The part of this target that the binder covers is a shallow, mostly polar surface. One side is the end of a helix running into a positively charged loop, the middle is a second helix carrying both charged and greasy side chains, and the far side is the chain's C-terminal tail. The target is an HTH arsR-type domain-containing protein from Candidatus Lokiarchaeota archaeon, and the binder is a nanobody. ArsR-type domains are best known from DNA-binding transcriptional regulators.

The structures are computer models and the effects on binding are predictions scored from them; nothing here was measured.

Target sequence: MSETKRILIEFLKVLADQTRLDILQMLQNKRRPSSEIQKALDKSQSTISQHLKSLNSLNLITYDRINNIKYYRISNDEIFKLLIDIKSFIANISKEKFKDRRNEDILDTLF

Starting nanobody: QVQLQESGGGLVQPGGSLRLSCAASGTERPIFYMGWYRQAPGKERELVASILKDGDAKYAESVEGRFTISRDNVKNTLYLQMNSLKPEDTAMYYCRDYINKSWGQGTQVTVSS

The two are predicted to dock like this:
């Protein structure tokens, strides 16, 4: 309906995938070529290429070319603050439901 | 792989202070989310304090007002200033990288009367 709502829905769809979240985590501390991501996640070249394209389409990742090899990196690491806030929100909902059983350990299990 | 090395533990009298350090290596950027955990003998590992890259920090109730977590993003180092130490603070203290799910080897803090 609105352009803003359409962009929000697309953004959420890109984040709603375990492999794409794992790629973001892998790229937090250093840039990496696609071959390293393929090995670490045990996924095919075509699968990883599609995920990288999806993440790149939202400017969540970019790359540098070094000796004709693409090294992918996080564009803006504020994505991790968003993900942490989402997990904290989920933990708060769960803590309300299970208040009597476990309190302090909920936050540690988010990561 | 990110590697974490704690230091600064030791033996201290009740009411004393210690400053723990955790040096991070194997990273090209500051680790986004880090924390300190502790484990006393026969007990489960528990969160002590955590801190985001921007300095936003949270504390366990048992240490709030006595401990201060901080970080140096240039040196990739995490700190825990521990004041007004009590015997119940005796534990192995661990550095945690929440994003890469790495642990350090720990540094022992012993508070003994």
């Amino acid at each position: 309906m609105s352009e803003t709502k359409r962009i929000l829905i697309e953004f959420l769809k890109v984040l709603a995938d375990q492999t794409r979240l794992d790629i973001l985590q892998m790229l937090q501390n250093k840039r990496r070529p696609s071959s390293e991501i393929q090995k670490a996640l045990d996924k095919s070249q075509s699968t990883i290429s599609q995920h990288l394209k999806s993440l790149n389409s939202l400017n969540l990742i970019t790359y540098d070319r070094i000796n004709n090899i693409k090294y992918y990196r996080i564009s803006n690491d504020e994505i991790f603050k968003l993900l942490i806030d989402i997990k904290s929100f989920i933990a708060n909902i769960s803590k309300e439901k299970f208040k009597d059983r476990r309190n302090e350990d909920i936050l540690d299990t988010l990561f | 792989q990110v590697q974490l090395q704690e230091s600064g533990g030791g033996l201290v009298q009740p009411g004393g202070s210690l400053r723990l350090s955790c040096a991070a290596s194997g990273t090209e950027r500051p680790i986004f989310y880090m924390g300190w955990y502790r484990q006393a003998p026969g007990k489960e590992r528990e969160l002590v304090a955590s801190i985001l890259k921007d300095g936003d920090a949270k504390y366990a109730e048992s240490v709030e007002g006595r401990f201060t977590i901080s970080r140096d993003n240039v040196k990739n180092t995490l700190y825990l200033q521990m004041n007004s130490l009590k015997p119940e603070d005796t534990a192995m203290y661990y550095c945690r990288d929440y994003i890469n799910k790495s642990w350090g080897q720990g540094t022992q803090v012993t508070v003994s009367s």

Binder residues are numbered straight along the chain shown. In the starting model, three loops share the work. In CDR1, binder E28 holds the target's N29–R31 loop, R29 forms a salt bridge with target D77, and F32 lies over target D77, F80, K81 and I84. In CDR2, K53 also pairs with D77. In CDR3, I99 sits against target Q28 and F80, while N100 and K101 reach N29 and F111.

What happens if the CDR3 tip becomes long and charged, with N100R? In the parent, binder N100 hydrogen-bonds to target Q28 and rests against N29.

Prediction: the mutation is computed to be strongly unfavorable, and the parent stays. The model finds no reliable placement for the variant, so there are no new contacts to read. A likely reason is that a bulky positive side chain suits a spot that held a small neutral amide poorly.

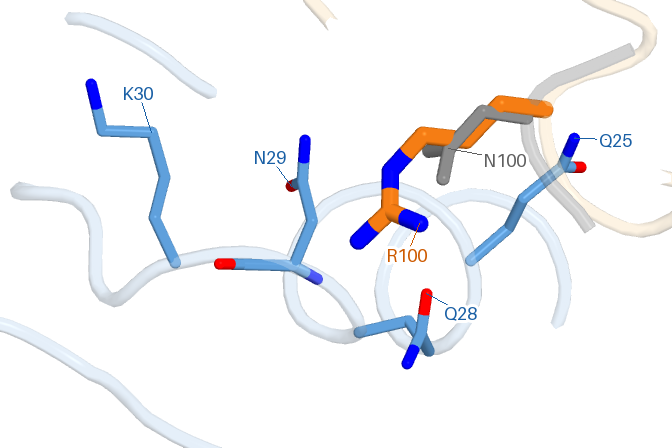
Close-up of N100R laid onto the parent's pose, with the old side chain gray, the new one orange and target residues Q25, Q28, N29 and K30 blue. These views use one predicted model apiece and draw its polar contacts as dashes; the text follows the consensus of the predictions, so the two can differ.

What if the same residue keeps its amide but gains a little length, with N100Q? The starting contacts are again those to target Q28 and N29.

Prediction: affinity increases, and this variant becomes the parent. The Q100 side chain now hydrogen-bonds to the backbone of target Q25, and binder E28 gains a salt bridge with target R31. The extra reach, with polarity unchanged, probably helps.

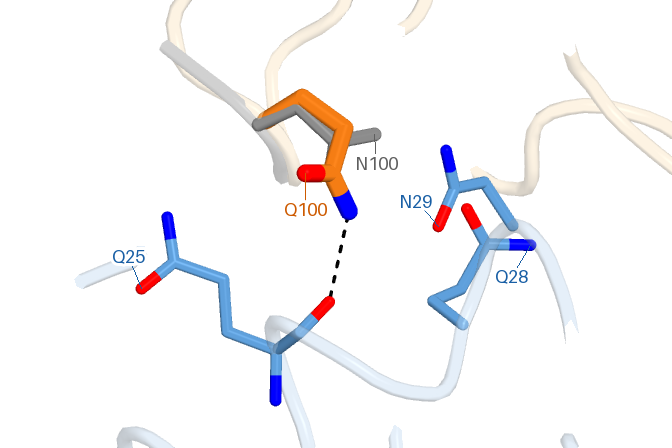
Close-up of N100Q, with target residues Q25, Q28 and N29.

Can CDR1 take three changes at once: T27D, E28A and F32V? In the parent, the T27 side chain bonds to the backbone of target N29, E28 grips N29, K30 and R31, and F32 covers Q28, D77, F80, K81 and I84.

Prediction: a large loss of affinity, so the parent is kept. No dependable binding pose emerges. Alanine cannot supply E28's charge, and valine is smaller than phenylalanine and has no ring. Either could contribute, but the variant cannot separate the three mutations.

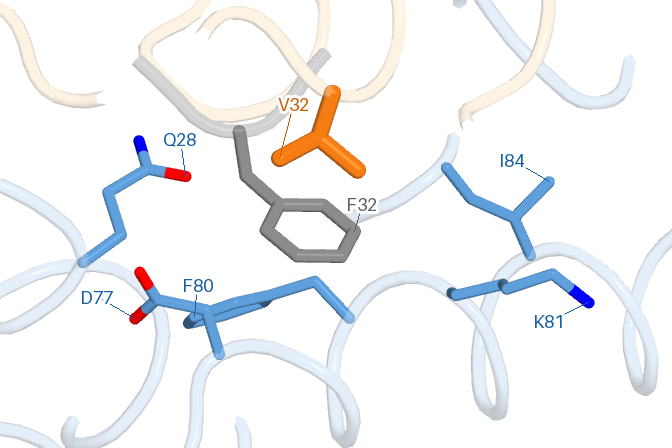
Close-up of F32V, with target residues Q28, D77, F80, K81 and I84.

Does CDR2 need a greasy residue at position 52, or will L52Q do? Binder L52 lies against target K81.

Prediction: essentially no change, so the parent stays. Q52 shifts to target I84, K53 also rests against D77, and D56 forms a salt bridge with K81. The gains on paper do not translate into a better prediction; perhaps losing the leucine's nonpolar surface offsets them.

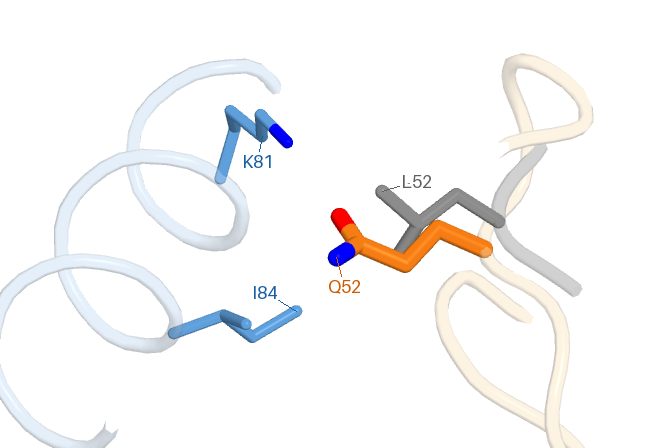
Close-up of L52Q, with target residues K81 and I84.

How does the parent respond to P30L, F32Y and L52R together? The backbone of binder P30 hydrogen-bonds to target Q28, F32 covers the central helix, and L52 touches K81.

Prediction: the combination is expected to hurt badly, and it is not carried forward. The modelled complex is too uncertain to interpret. One plausible problem is R52, which brings a positive charge towards the positive K81, but no single mutation can be blamed.

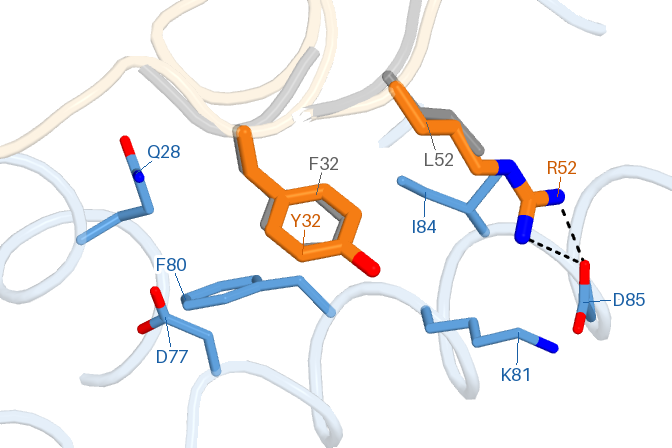
Close-up of F32Y and L52R, with target residues Q28, D77, F80, K81, I84 and D85.

What about a larger ring in CDR2 and a smaller side chain in CDR3, with L52F and Y98I? Binder L52 rests on target K81, while Y98 only grazes D108 and L110.

Prediction: affinity decreases, and the parent remains. F52 reaches both K81 and I84, and binder D54 and D56 each form a salt bridge with K81. Against that, P30 loses its backbone bond to Q28, F32 loses I84, and I98 makes only slight contact with L110. These mixed changes do not clearly explain the drop.

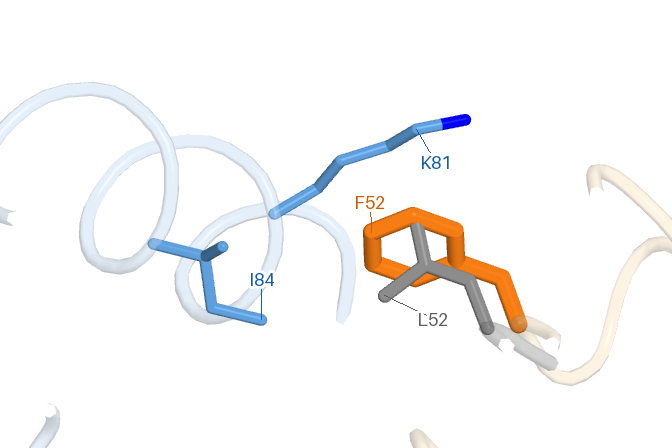
Close-up of L52F, with target residues K81 and I84.

Would I31V, F32Y and Y98L work as a set? Binder I31 brushes target Q28, F32 covers the central helix, and Y98 makes only light contact with the tail.

Prediction: the trio is computed to be favorable, and it becomes the parent. Y32 keeps its hold on D77, F80, K81 and I84 while adding hydrogen bonds to Q28, through its backbone, and to E78. L98 settles against T109 and shares a backbone bond with L110. K101 moves from F111 to T109, and P30 loses its bond to Q28. Tyrosine's added hydroxyl may help, though the mutations' shares are unknown.

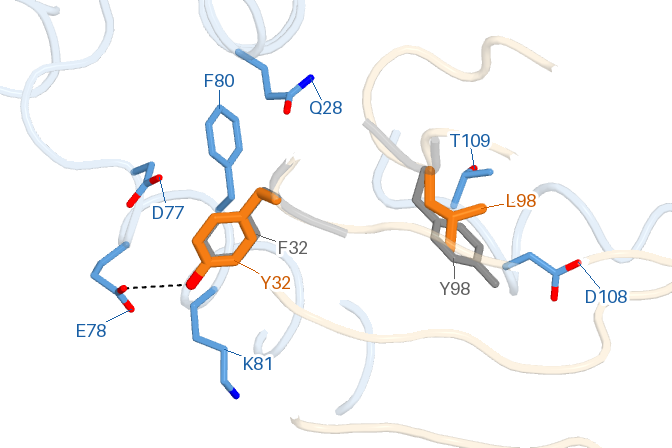
Close-up of F32Y and Y98L, with target residues Q28, D77, E78, F80, K81, D108 and T109.

How much does the new leucine's side chain matter? L98G removes it. In the parent, L98 rests against target T109 and pairs with L110 through the backbone.

Prediction: affinity decreases, so L98 stays. G98 keeps the backbone bond but loses the contact with T109. P30 regains its bond to Q28, and L47 moves from D108 to L107. Since this is a single mutation, the missing nonpolar side chain is the likely cause.

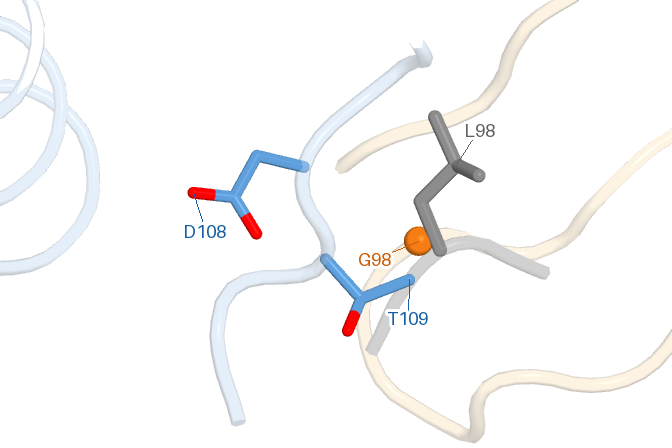
Close-up of L98G, with target residues D108 and T109.

Can position 32 carry a positive charge instead of a ring, with Y32R? Binder Y32 covers D77, F80, K81 and I84 on the target and bonds to Q28 and E78.

Prediction: a severe drop, and the parent is unchanged. The variant has no trustworthy pose. Nearby acids might seem inviting to arginine, but it probably cannot replace an aromatic surface over F80 and I84.

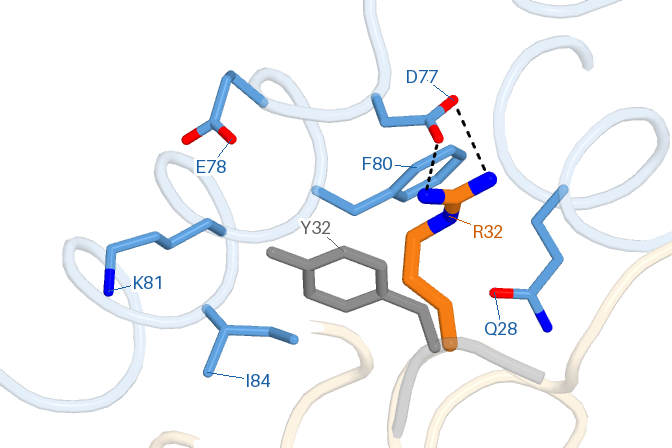
Close-up of Y32R, with target residues Q28, D77, E78, F80, K81 and I84.

What do Y32F, D54S and L98I do together? Y32 has the contacts just described, D54 has no steady target contact, and L98 holds T109 and L110.

Prediction: the set is expected to hurt a great deal, so it is dropped. F32 still covers the central helix and touches Q28, but the bond to E78 is gone. S54 touches nothing steadily, and neither does I98. K101 returns to F111, while Y37 and L47 lose contact with D108. The weakened grip on the tail may matter most, although the mutations are not separated.

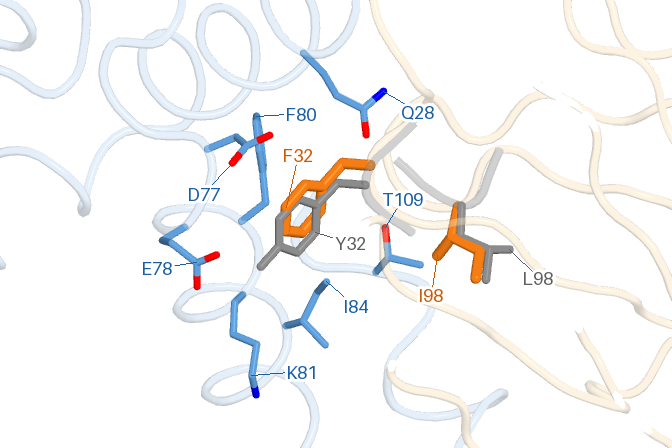
Close-up of Y32F and L98I, with target residues Q28, D77, E78, F80, K81, I84 and T109.

Could a small amide replace the ring, in G26Y plus Y32N? Binder G26 only skims target N29, while Y32 spans the central helix.

Prediction: affinity falls steeply, and the parent stands. N32 bonds to Q28 through both backbone and side chain, but rests against F80 alone, losing D77, K81 and I84. Y26 adds little. The smaller, nonaromatic side chain is a reasonable suspect, though G26Y may contribute.

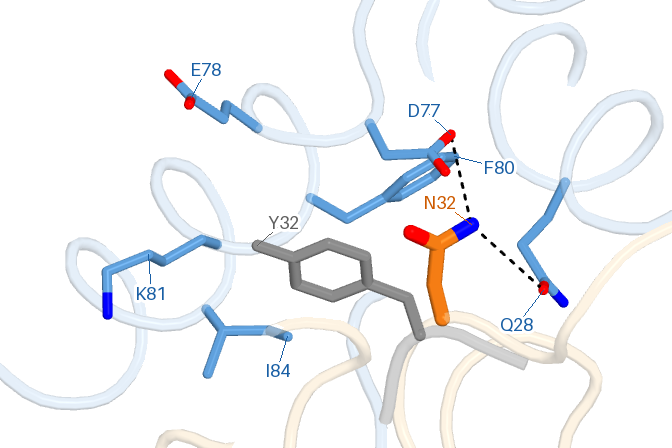
Close-up of Y32N, with target residues Q28, D77, E78, F80, K81 and I84.

What if three positions turn greasier, with G26L, L52F and R96L? G26 touches N29 lightly, L52 sits on K81, and binder R96 forms a salt bridge with target D105.

Prediction: the trio is computed to be unfavorable, and the parent is retained. L26 gains a backbone bond to N29, F52 covers K81 and I84, D56 pairs with K81, and Q100 bonds to N29. But L96 has no steady contact, and Y37 and L47 lose D108. Leucine cannot form R96's salt bridge, which may be part of the cost.

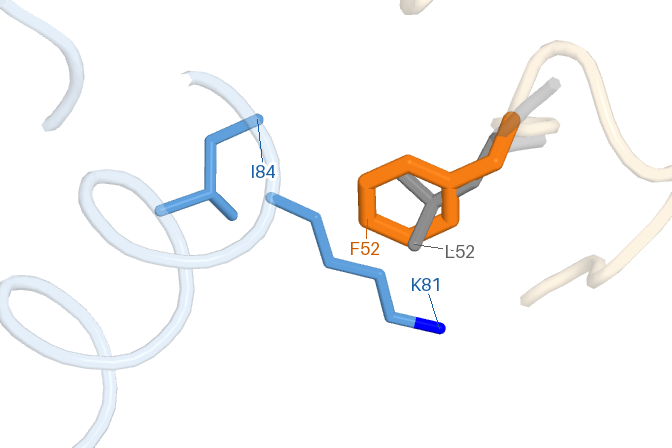
Close-up of L52F, with target residues K81 and I84.

Can CDR1 do without its arginine, in R29G with L52Q? In this parent, binder R29 rests against target Q28 and N29, and L52 against K81.

Prediction: affinity increases, and the pair is carried forward as the parent. G29 has no steady contact, Q52 lies against I84, Y32 now also touches Q28, and D54 forms a salt bridge with K81. T27 loses its bond to N29. The added salt bridge may help. L52Q alone made no difference in an earlier parent, which hints at a role for R29G without proving it.

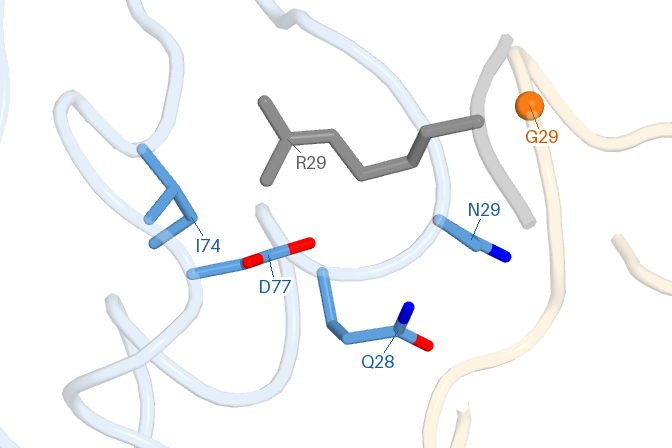
Close-up of R29G, with target residues Q28, N29, I74 and D77.

Do the hydroxyl at 32 and the longer amide at 100 still matter, in Y32F with Q100N? Y32 now lies over Q28, D77, F80, K81 and I84, and the Q100 side chain bonds to the backbone of target Q25.

Prediction: affinity is practically unchanged, so the parent stays. F32 keeps the same neighbors, while N100 trades the bond for light contact with Q25, Q28 and N29. The preserved aromatic ring probably explains much of the tolerance.

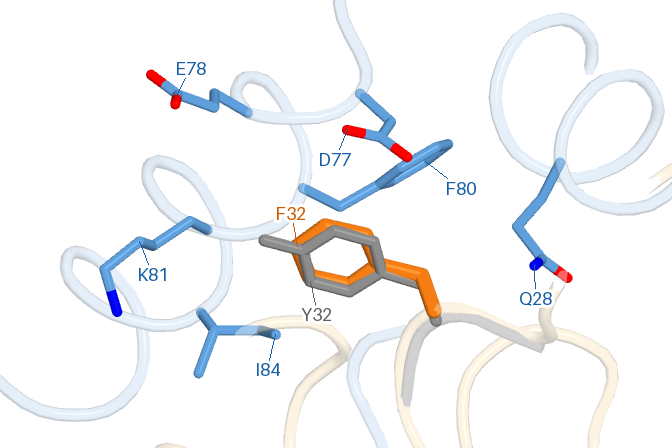
Close-up of Y32F, with target residues Q28, D77, E78, F80, K81 and I84.

How does the interface take Y33N, D56K and D97L? Binder Y33 rests against target I84, D56 forms a salt bridge with K81, and D97 only brushes Q28.

Prediction: a heavy loss, and none of the three is kept. The model gives no clear pose. K56 would swap an attraction to K81 for a repulsion, a likely fault, but the other two mutations are not cleared.

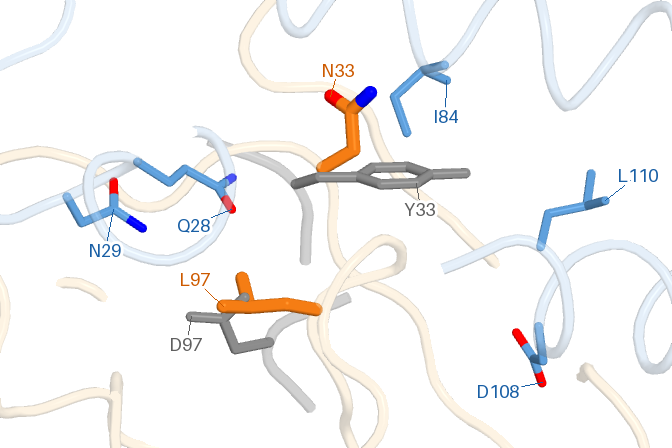
Close-up of Y33N and D97L, with target residues Q28, N29, I84, D108 and L110.

Would more polar side chains serve, in Y32H, D97S and L98Q? Y32 covers the central helix, D97 touches Q28 slightly, and L98 holds T109 and L110.

Prediction: the variant is expected to bind far less well, and the parent holds. Its placement is unresolved. Glutamine is more polar than the leucine it replaces, which may weaken the tail contact, but the shares cannot be divided.

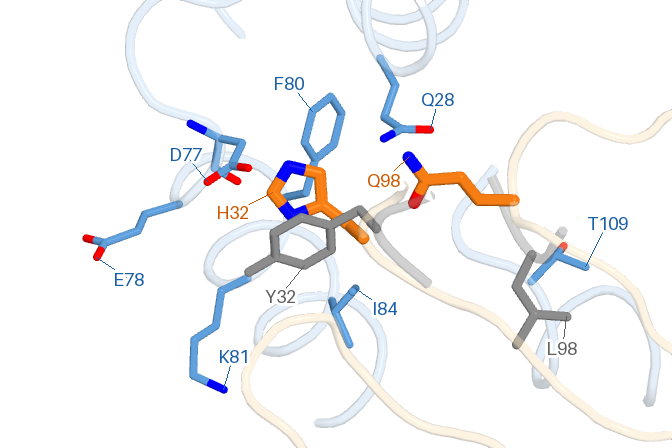
Close-up of Y32H and L98Q laid onto the parent's pose, with target residues Q28, D77, E78, F80, K81, I84 and T109.

What follows from Y32R, Y33S and L98V? The parent's two tyrosines cover the central helix, Y33 at I84, and L98 touches the tail.

Prediction: affinity drops drastically, so the parent is untouched. Again the model cannot place the binder reliably. Losing both aromatic rings is a probable cause, consistent with the earlier result for Y32R alone.

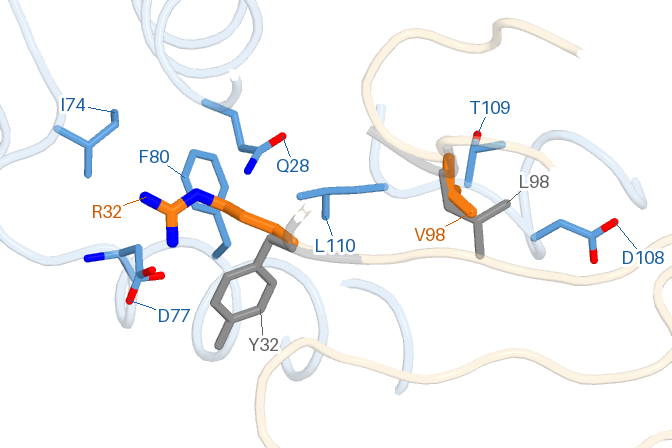
Close-up of Y32R and L98V laid onto the parent's pose, with target residues Q28, I74, D77, F80, D108, T109 and L110.

Can a greasy but nonaromatic residue fill position 32, in V31N, Y32I and R96K? V31 grazes Q28, Y32 covers the central helix, and R96 pairs with D105.

Prediction: the set is computed to be very unfavorable, and the parent is kept. I32 still meets Q28, D77 and F80 but loses K81 and I84. K96 has no steady contact despite keeping its charge, Y37 loses D108, and L98 loses T109. Q100 gains a bond to Q28. The missing ring may contribute, alongside the weaker hold on the tail.

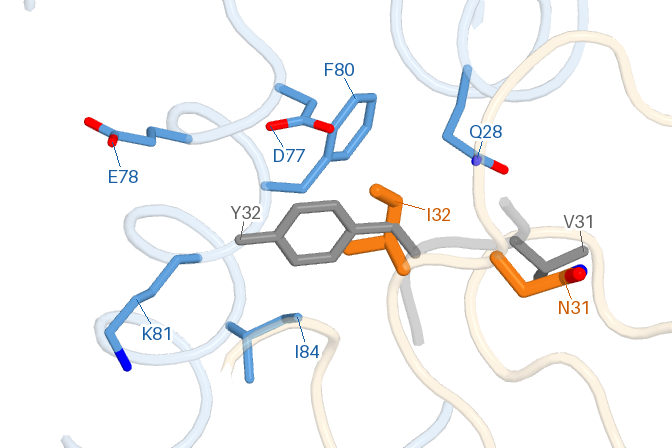
Close-up of Y32I and V31N, with target residues Q28, D77, E78, F80, K81 and I84.

The best design overall is therefore the parent formed by R29G and L52Q, which also carries I31V, F32Y, Y98L and N100Q. Its predicted affinity is far above that of the starting nanobody.

Final nanobody: QVQLQESGGGLVQPGGSLRLSCAASGTEGPVYYMGWYRQAPGKERELVASIQKDGDAKYAESVEGRFTISRDNVKNTLYLQMNSLKPEDTAMYYCRDLIQKSWGQGTQVTVSS

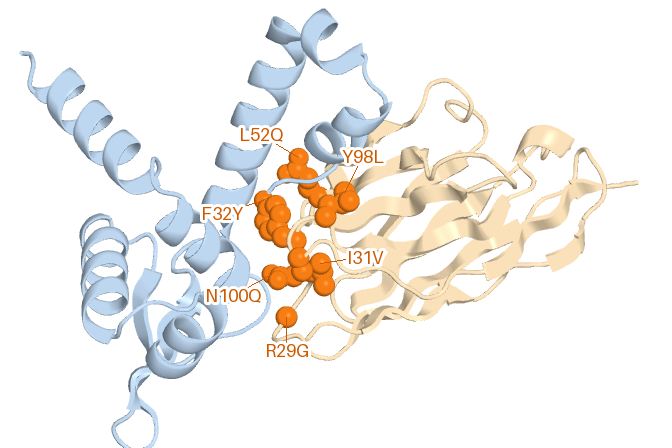
The whole final complex, with the target pale blue, the binder pale orange and the side chains that differ from the start shown as orange spheres.

What does this target want from a binder? Over the central helix, at F80, K81 and I84, the predictions favor an aromatic residue at binder position 32. Tyrosine and phenylalanine look nearly interchangeable in the closest comparison, although Q100N came along with it. Arginine fails there on its own; valine, asparagine, histidine and isoleucine appear only in losing combinations. Keeping Y33 beside I84 also looks prudent.

At the tail, leucine at position 98 is favored: glycine is worse on its own, and isoleucine, glutamine and valine occur only in sets that lose. R96, facing D105, seems worth keeping, since both leucine and lysine lose its salt bridge, though never in isolation.

At position 100, a neutral amide suits the Q25–N29 edge. Glutamine beats asparagine in the starting design, the later return to asparagine alongside Y32F costs nothing clear, and arginine is strongly disfavored. E28 is a sensible anchor for the N29–R31 loop, while position 29 appears to tolerate glycine.

In CDR2, the predictions favor matching charges: K53 with D77, and D54 and D56 with K81. Position 52 accepts leucine or glutamine, while phenylalanine appears only in losing combinations. Avoid adding positive charge near K81, a caution that rests on chemistry and on mixed variants rather than on an isolated test.